# Nanobody substitutions against a DUF2188 domain-containing protein

The target was a DUF2188 domain-containing protein from Candidatus Competibacteraceae bacterium.

Target sequence: MKTFEQQYPNLTAWIRMYDGWIAIGRDEMSHSLVRVLSPGGLVWESRKTYKSIDDALADADRAVAAEVATY

Starting nanobody, numbered sequentially: QVQLVESGGGLVQAGGSLRLSCAASGFTSRIHVMAWYRQAPGKEREWVAAIRVKNGKTKYADSVKGRFTISRDNAKNTVYLQMNSLKPEDTAVYYCYVLARRSYWGQGTQVTVSA

Folding the sequences together gives this model.
């Protein structure tokens, strides 16, 4: 069994260290399964179909590392 | 090539102190976050503490607040975890984590706290 923090350490850093958050699930305003957000707005959103929510979160985890690299 | 080397683990009696070190080398990009995780026997790996390199902001898990201090040497890519008032439940393998262009993990250092 893995914790969220163990499985998604970059998302953990995003949430705890960058005041960021993630949204999971489509709604009336968004068709993406997962979104990475900051106080300044949307940073990244998923654009693929995934076999599992875990796969989508793994994609978001990699995206956070790429985003932070630009800072 | 990138390396993370943890050290400072060992056997200590409850109430004692240890200082862990994680030396990061071979990085060609900026390091943004350094953190410690731990994994006790038969349990999942858990987040312990982190420091944001740019501004020195630190955060701690509730279970270690007031007992553990994360810090970084400004002249080196080395992060430390000062562990005071150690308890048997702190027994675990402690892992270094680094977020740079991607994330990296160390191999772990064993901390054992005897009653």
């Amino acid at each position: 069994m893995k914790t969220f923090e163990q499985q998604y350490p970059n998302l953990t850093a995003w949430i705890r260290m960058y005041d960021g958050w993630i949204a999971i699930g489509r709604d009336e305003m968004s068709h993406s399964l997962v979104r990475v957000l900051s106080p300044g707005g949307l940073v990244w959103e998923s654009r693929k179909t995934y076999k599992s929510i875990d796969d989508a979160l793994a994609d978001a985890d990699r995206a956070v590392a790429a985003e932070v690299a630009t800072y | 090539q990138v390396q993370l080397v943890e050290s400072g683990g060992g056997l200590v009696q409850a109430g004692g102190s240890l200082r862990l070190s994680c030396a990061a080398s071979g990085f060609t990009s900026r390091i943004h976050v350094m953190a410690w995780y731990r994994q006790a026997p038969g349990k999942e790996r858990e987040w312990v503490a982190a420091i944001r390199v740019k501004n020195g902001k630190t955060k701690y898990a509730d279970s270690v607040k007031g007992r553990f201090t994360i810090s970084r040497d400004n002249a080196k890519n080395t992060v430390y975890l000062q562990m005071n008032s150690l308890k048997p439940e702190d027994t675990a393998v402690y892992y270094c984590y680094v977020l740079a262009r991607r994330s990296y993990w160390g191999q772990g250092t064993q901390v054992t706290v005897s009653a």

Nothing was measured experimentally; all structures and binding effects were computed predictions.

## Trial 1: K to R at position 59

Binder K59, in CDR2, rested against target M17. The variant behaved as an improved binder in the prediction and became the incumbent. R59 kept both the positive charge and the M17 contact, leaving the gain unexplained.

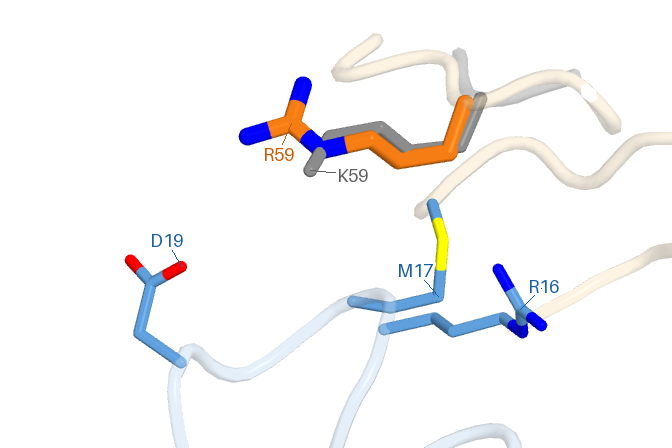
K (gray) to R (orange) at position 59, with target R16, M17 and D19 in blue. The close-ups each come from a single predicted structure, whose polar contacts are dashed; a bond that most other predictions lack is treated as absent in the text.

## Trial 2: H to P at position 32, R to Q at position 52

In CDR1, H32 lay against target V68 and Y71 and hydrogen-bonded to the V68 backbone; in CDR2, R52 leaned on target Y18. The predicted call was sharply reduced binding. No reliable complex emerged. Proline cannot donate a hydrogen bond and glutamine has less reach than arginine, so either could have been responsible.

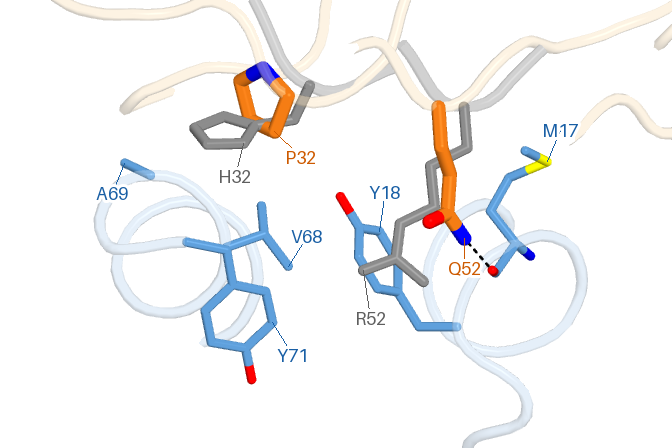
H to P at position 32 and R to Q at position 52, with target M17, Y18, V68, A69 and Y71.

## Trial 3: R to G at position 101

R101, in CDR3, only grazed target A65 and A69. The substitution seemed to hurt predicted binding badly. The binder could not be placed with confidence, which such faint contacts did not explain.

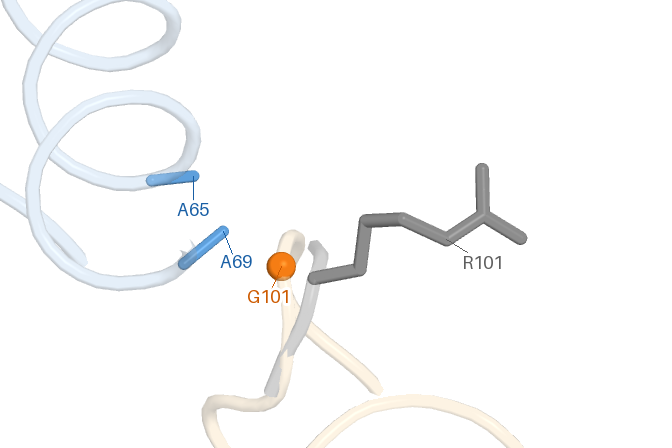
R to G at position 101, overlaid on the earlier pose, with target A65 and A69.

## Trial 4: S to D at position 29, V to T at position 53, R to G at position 101

S29 (CDR1) and V53 (CDR2) had no steady contacts, while R101 brushed target A65 and A69. The variant was modelled as a severely compromised binder. Its pose was uncertain, and the two added substitutions had not rescued G101 in this background.

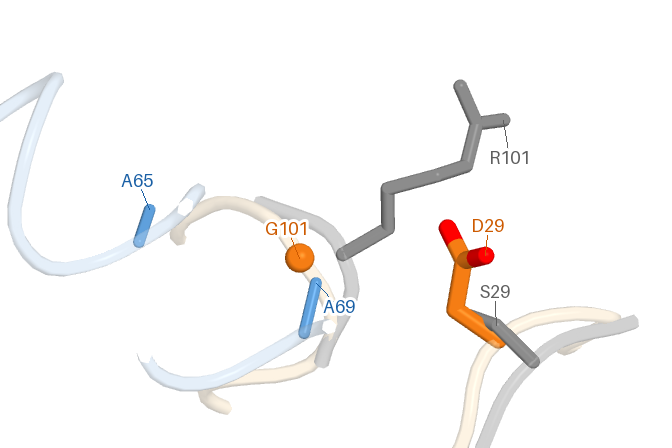
R to G at position 101 and S to D at position 29, overlaid on the earlier pose, with target A65 and A69.

## Trial 5: V to T at position 53, K to L at position 57

In CDR2, V53 had no regular partner, and K57 formed a salt bridge with target D19. The prediction was enhanced binding, and both substitutions were kept. T53 remained unengaged, and L57 skimmed target M17. The salt bridge was dispensable, perhaps because exposed ion pairs often contribute little, but neither substitution could be credited alone.

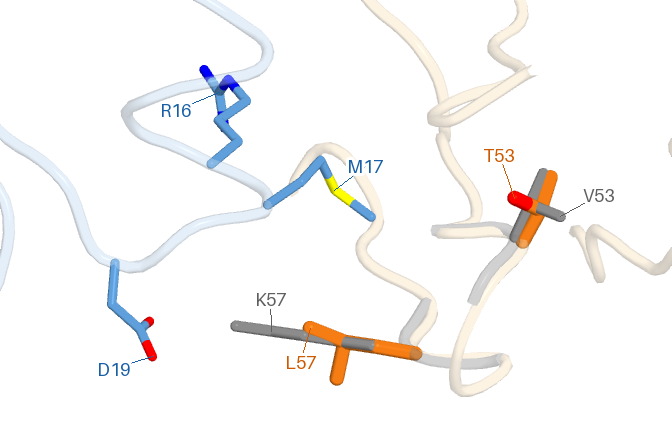
K to L at position 57 and V to T at position 53, with target R16, M17 and D19.

## Trial 6: N to D at position 55

N55, in CDR2, made no lasting target contact. The substitution appeared to help computed binding and joined the incumbent. D55 made none either, but binder R52 gained a hydrogen bond to the target M17 backbone. The new carboxylate may have helped orient that arginine or its loop.

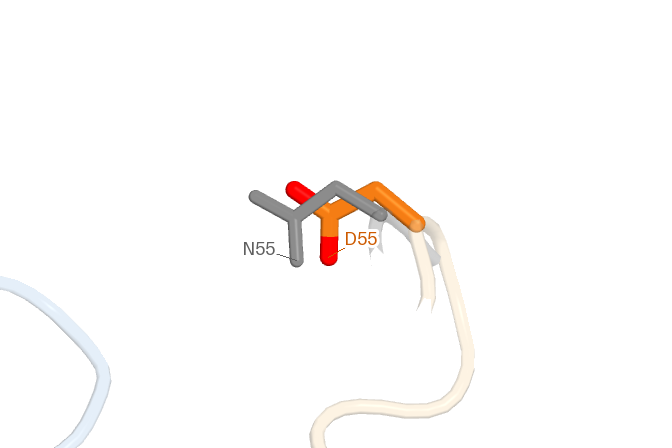
N to D at position 55, with no target residue close enough to draw.

## Trial 7: V to M at position 33, L to E at position 57

V33, in CDR1, sat against target Y18, and L57 lightly touched target M17. The variant behaved as a much weaker binder in the prediction. It found no convincing pose. Methionine may have crowded Y18, or glutamate may have been repelled by target D19.

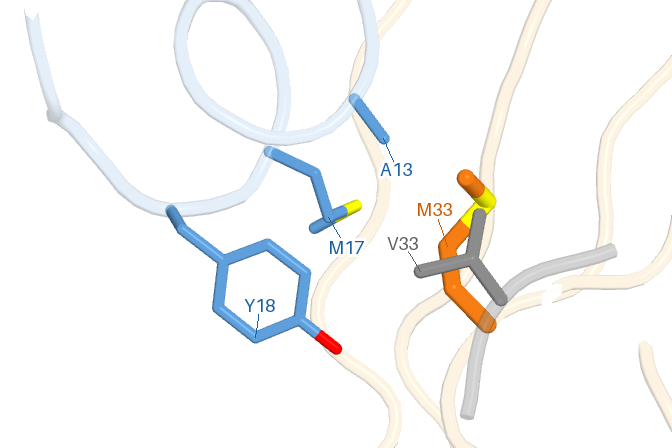
V to M at position 33, with target A13, M17 and Y18.

## Trial 8: H to M at position 32, R to Y at position 52, S to Y at position 103

Binder H32 contacted target V68, A69 and Y71, R52 engaged target M17 and Y18, and S103 (CDR3) hydrogen-bonded to target N10. The predicted call was greatly reduced binding. No dependable complex formed, possibly because two bulky rings replaced hydrogen-bonding side chains, though the effects were inseparable.

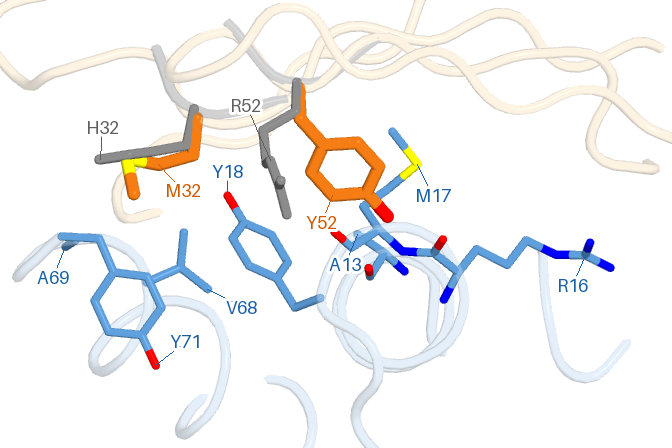
R to Y at position 52 and H to M at position 32, overlaid on the earlier pose, with target residues including M17, Y18, V68 and Y71.

## Trial 9: A to P at position 100, S to V at position 103

In CDR3, A100 grazed target A65 and A69, and S103 bonded to target N10. The pair seemed to hurt modelled binding severely. P100 packed against both alanines, V103 met target P9, and binder E44 gained a bond to the target M1 backbone. However, binder Y97 lost its bond to P9, W105 its packing there, and H32 its contact with target A69. The new packing may have displaced more valuable interactions.

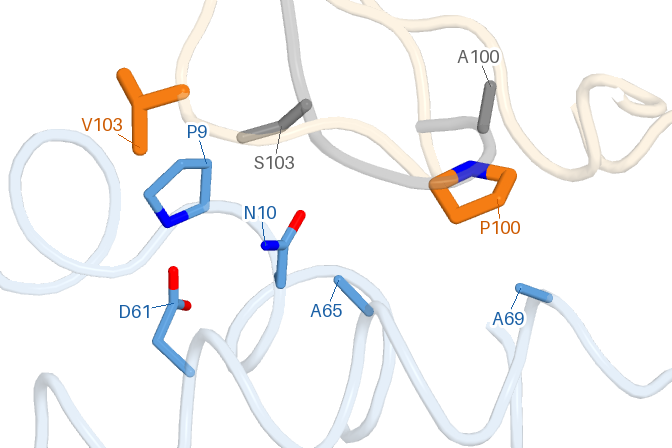
A to P at position 100 and S to V at position 103, with target P9, N10, D61, A65 and A69.

## Trial 10: R to W at position 59

Binder R59 lay along target M17. The variant was modelled as a heavily compromised binder. Its placement was unresolved, suggesting that this site suited a flexible, positive side chain better than a broad, rigid ring.

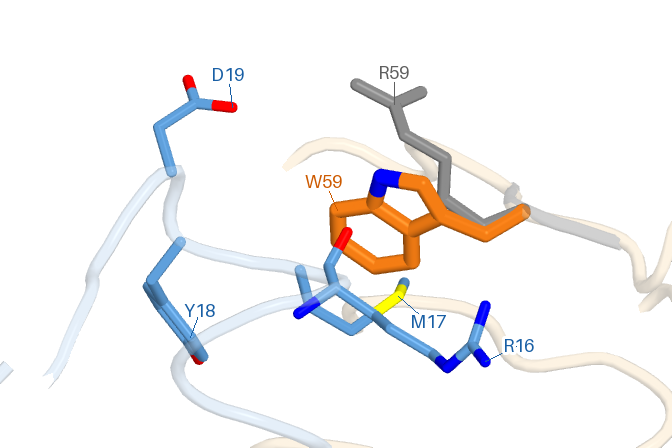
R to W at position 59, overlaid on the earlier pose, with target R16, M17, Y18 and D19.

## Trial 11: L to H at position 99

L99, in CDR3, nestled against target A65 and V68. The prediction was a large reduction in binding. No trustworthy pose remained, probably because a polar ring matched this hydrophobic helix surface poorly.

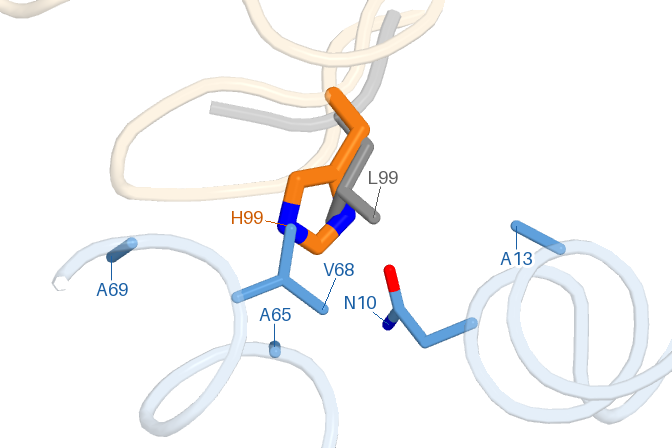
L to H at position 99, with target N10, A13, A65, V68 and A69.

## Trial 12: S to D at position 29, R to K at position 59, R to G at position 101

Binder S29 had no steady partner, R59 contacted target M17, and R101 brushed target A65 and A69. The combination seemed to help predicted binding and became the incumbent. K59 kept M17 and added a hydrogen bond to the target R16 backbone. D29 stayed unengaged, G101 skimmed target A65, A66 and A69, and binder S103 lost its bond to target N10.

All three residues had appeared in less favored designs, so context probably mattered, perhaps through a CDR2 that now carried D55 and L57.

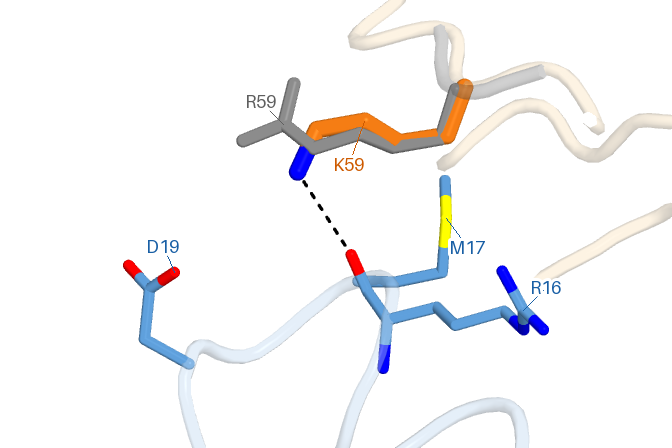
R to K at position 59, with target R16, M17 and D19.

## Trial 13: H to L at position 32, L to N at position 99, G to T at position 101

Binder H32 held target V68, A69 and Y71, L99 covered target N10, A65 and V68, and G101 grazed the helix around A65. The variant behaved as a far poorer binder in the prediction. L32 and T101 made only glancing contacts, and N99 traded packing for a bond to N10. Binder Y37 lost target E5, and V33 shifted from target Y18 to M17. New contacts from binder R30 and K54 apparently could not offset the loosened grip around V68.

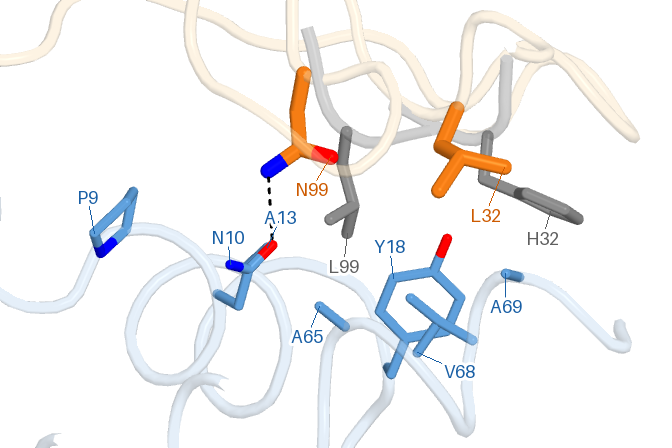
H to L at position 32 and L to N at position 99, with target residues including N10, Y18, A65 and V68.

## Trial 14: L to I at position 57, Y to Q at position 97, G to M at position 101

Y97, in CDR3, lay on target P9 and hydrogen-bonded to its backbone and to N10; binder L57 and G101 touched the target only lightly. The predicted call was reduced binding. I57 still brushed target M17, Q97 scarcely reached P9, and M101 met target A65 while its backbone bonded to N10. Binder H32 traded its bond to target V68 and packing on A69 and Y71 for bonds to N10 and Y18. Losing the aromatic ring was a plausible cause, though not isolated.

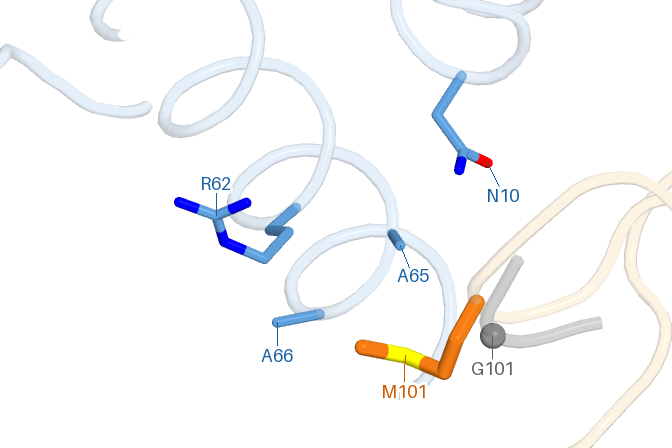
G to M at position 101, with the old binder overlaid on the new pose, beside target N10, R62, A65 and A66.

## Trial 15: R to K at position 52

Binder R52 bonded to the target M17 backbone and leaned on Y18. The substitution seemed to hurt computed binding. K52 kept both interactions and added packing on M17, while binder H32 lost target A69. The contacts explained little, but arginine's flat guanidinium group may have suited Y18 better.

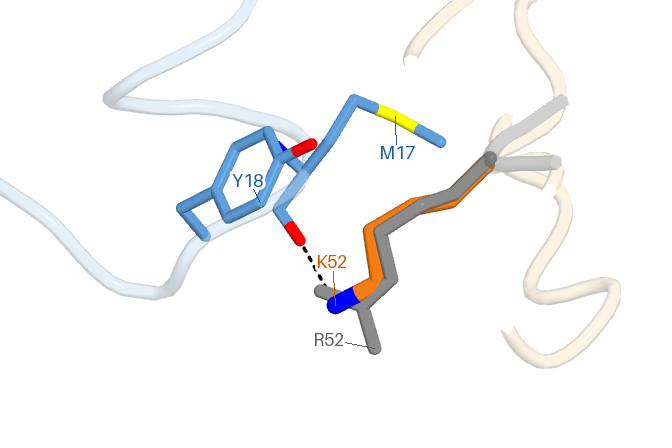
R to K at position 52, with target M17 and Y18.

## Trial 16: K to G at position 54, R to L at position 102

K54 (CDR2) grazed target Y71, and R102 (CDR3) grazed target N10 and A65. The variant was modelled as a compromised binder. Neither new residue made steady contact. In the framework, E44 lost its packing on target M1, and R45 its backbone bond to target Q6, suggesting a shift in how the binder sat.

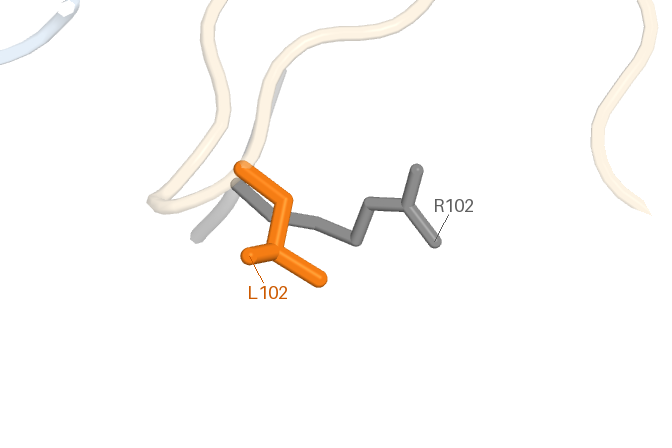
R to L at position 102, with the old binder overlaid on the new pose and no target residue close enough to draw.

## Trial 17: A to N at position 50, Y to D at position 97, G to R at position 101

A50, in CDR2, pressed against target M17, Y97 held target P9 and N10, and G101 skimmed the target helix around A65. The prediction was drastically reduced binding. No credible pose emerged, plausibly because polar N50 and charged D97 faced nonpolar partners.

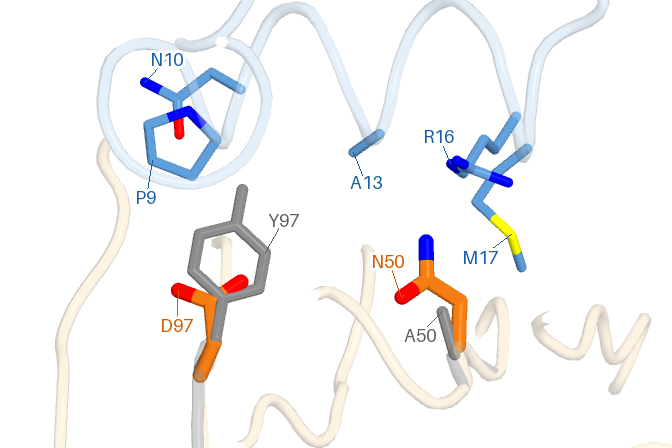
Y to D at position 97 and A to N at position 50, overlaid on the earlier pose, with target P9, N10, A13, R16 and M17.

## The final design

The incumbent from trial 12 was best overall, with a confidently modelled interface and far better predicted binding than the start. It carried S to D at position 29, V to T at 53, N to D at 55, K to L at 57 and R to G at 101. Position 59 had returned to K.

Final sequence: QVQLVESGGGLVQAGGSLRLSCAASGFTDRIHVMAWYRQAPGKEREWVAAIRTKDGLTKYADSVKGRFTISRDNAKNTVYLQMNSLKPEDTAVYYCYVLAGRSYWGQGTQVTVSA

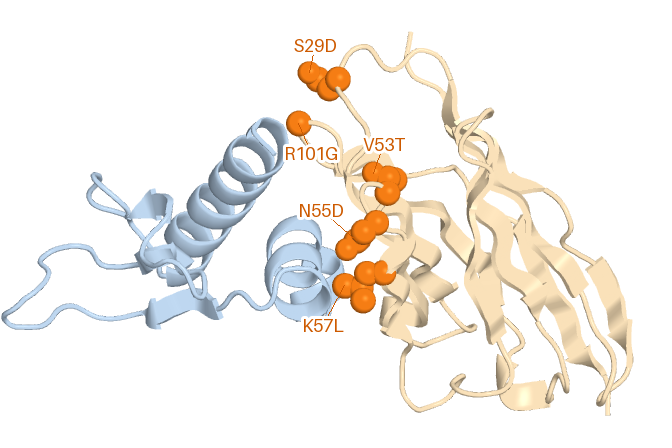
The final complex, with the target pale blue, the binder pale orange and side chains that differ from the start as orange spheres.

## What the predictions favored

The predictions favored keeping the central contacts and adjusting their surroundings. In CDR3, that meant aromatic, hydrogen-bonding Y97 on target P9 and N10, and aliphatic L99 on target A65 and V68. In CDR1, H32 both packed and bonded at target V68. Around target M17 and Y18, the preferred binder residues were compact V33 and A50, arginine at 52, and lysine or arginine at 59.

Framework Y37, E44, R45, W47 and W105 gripped the target's N-terminal region, but were never varied.

The predictions disfavored polar residues at 99, tryptophan at 59 and even lysine at 52. Every variant replacing binder H32, V33, A50, Y97 or S103 also fared worse, though always alongside other substitutions. The retained changes were peripheral and together made the binder less positive, but their value could depend on context: G101 appeared in both severely weakened variants and the best predicted design.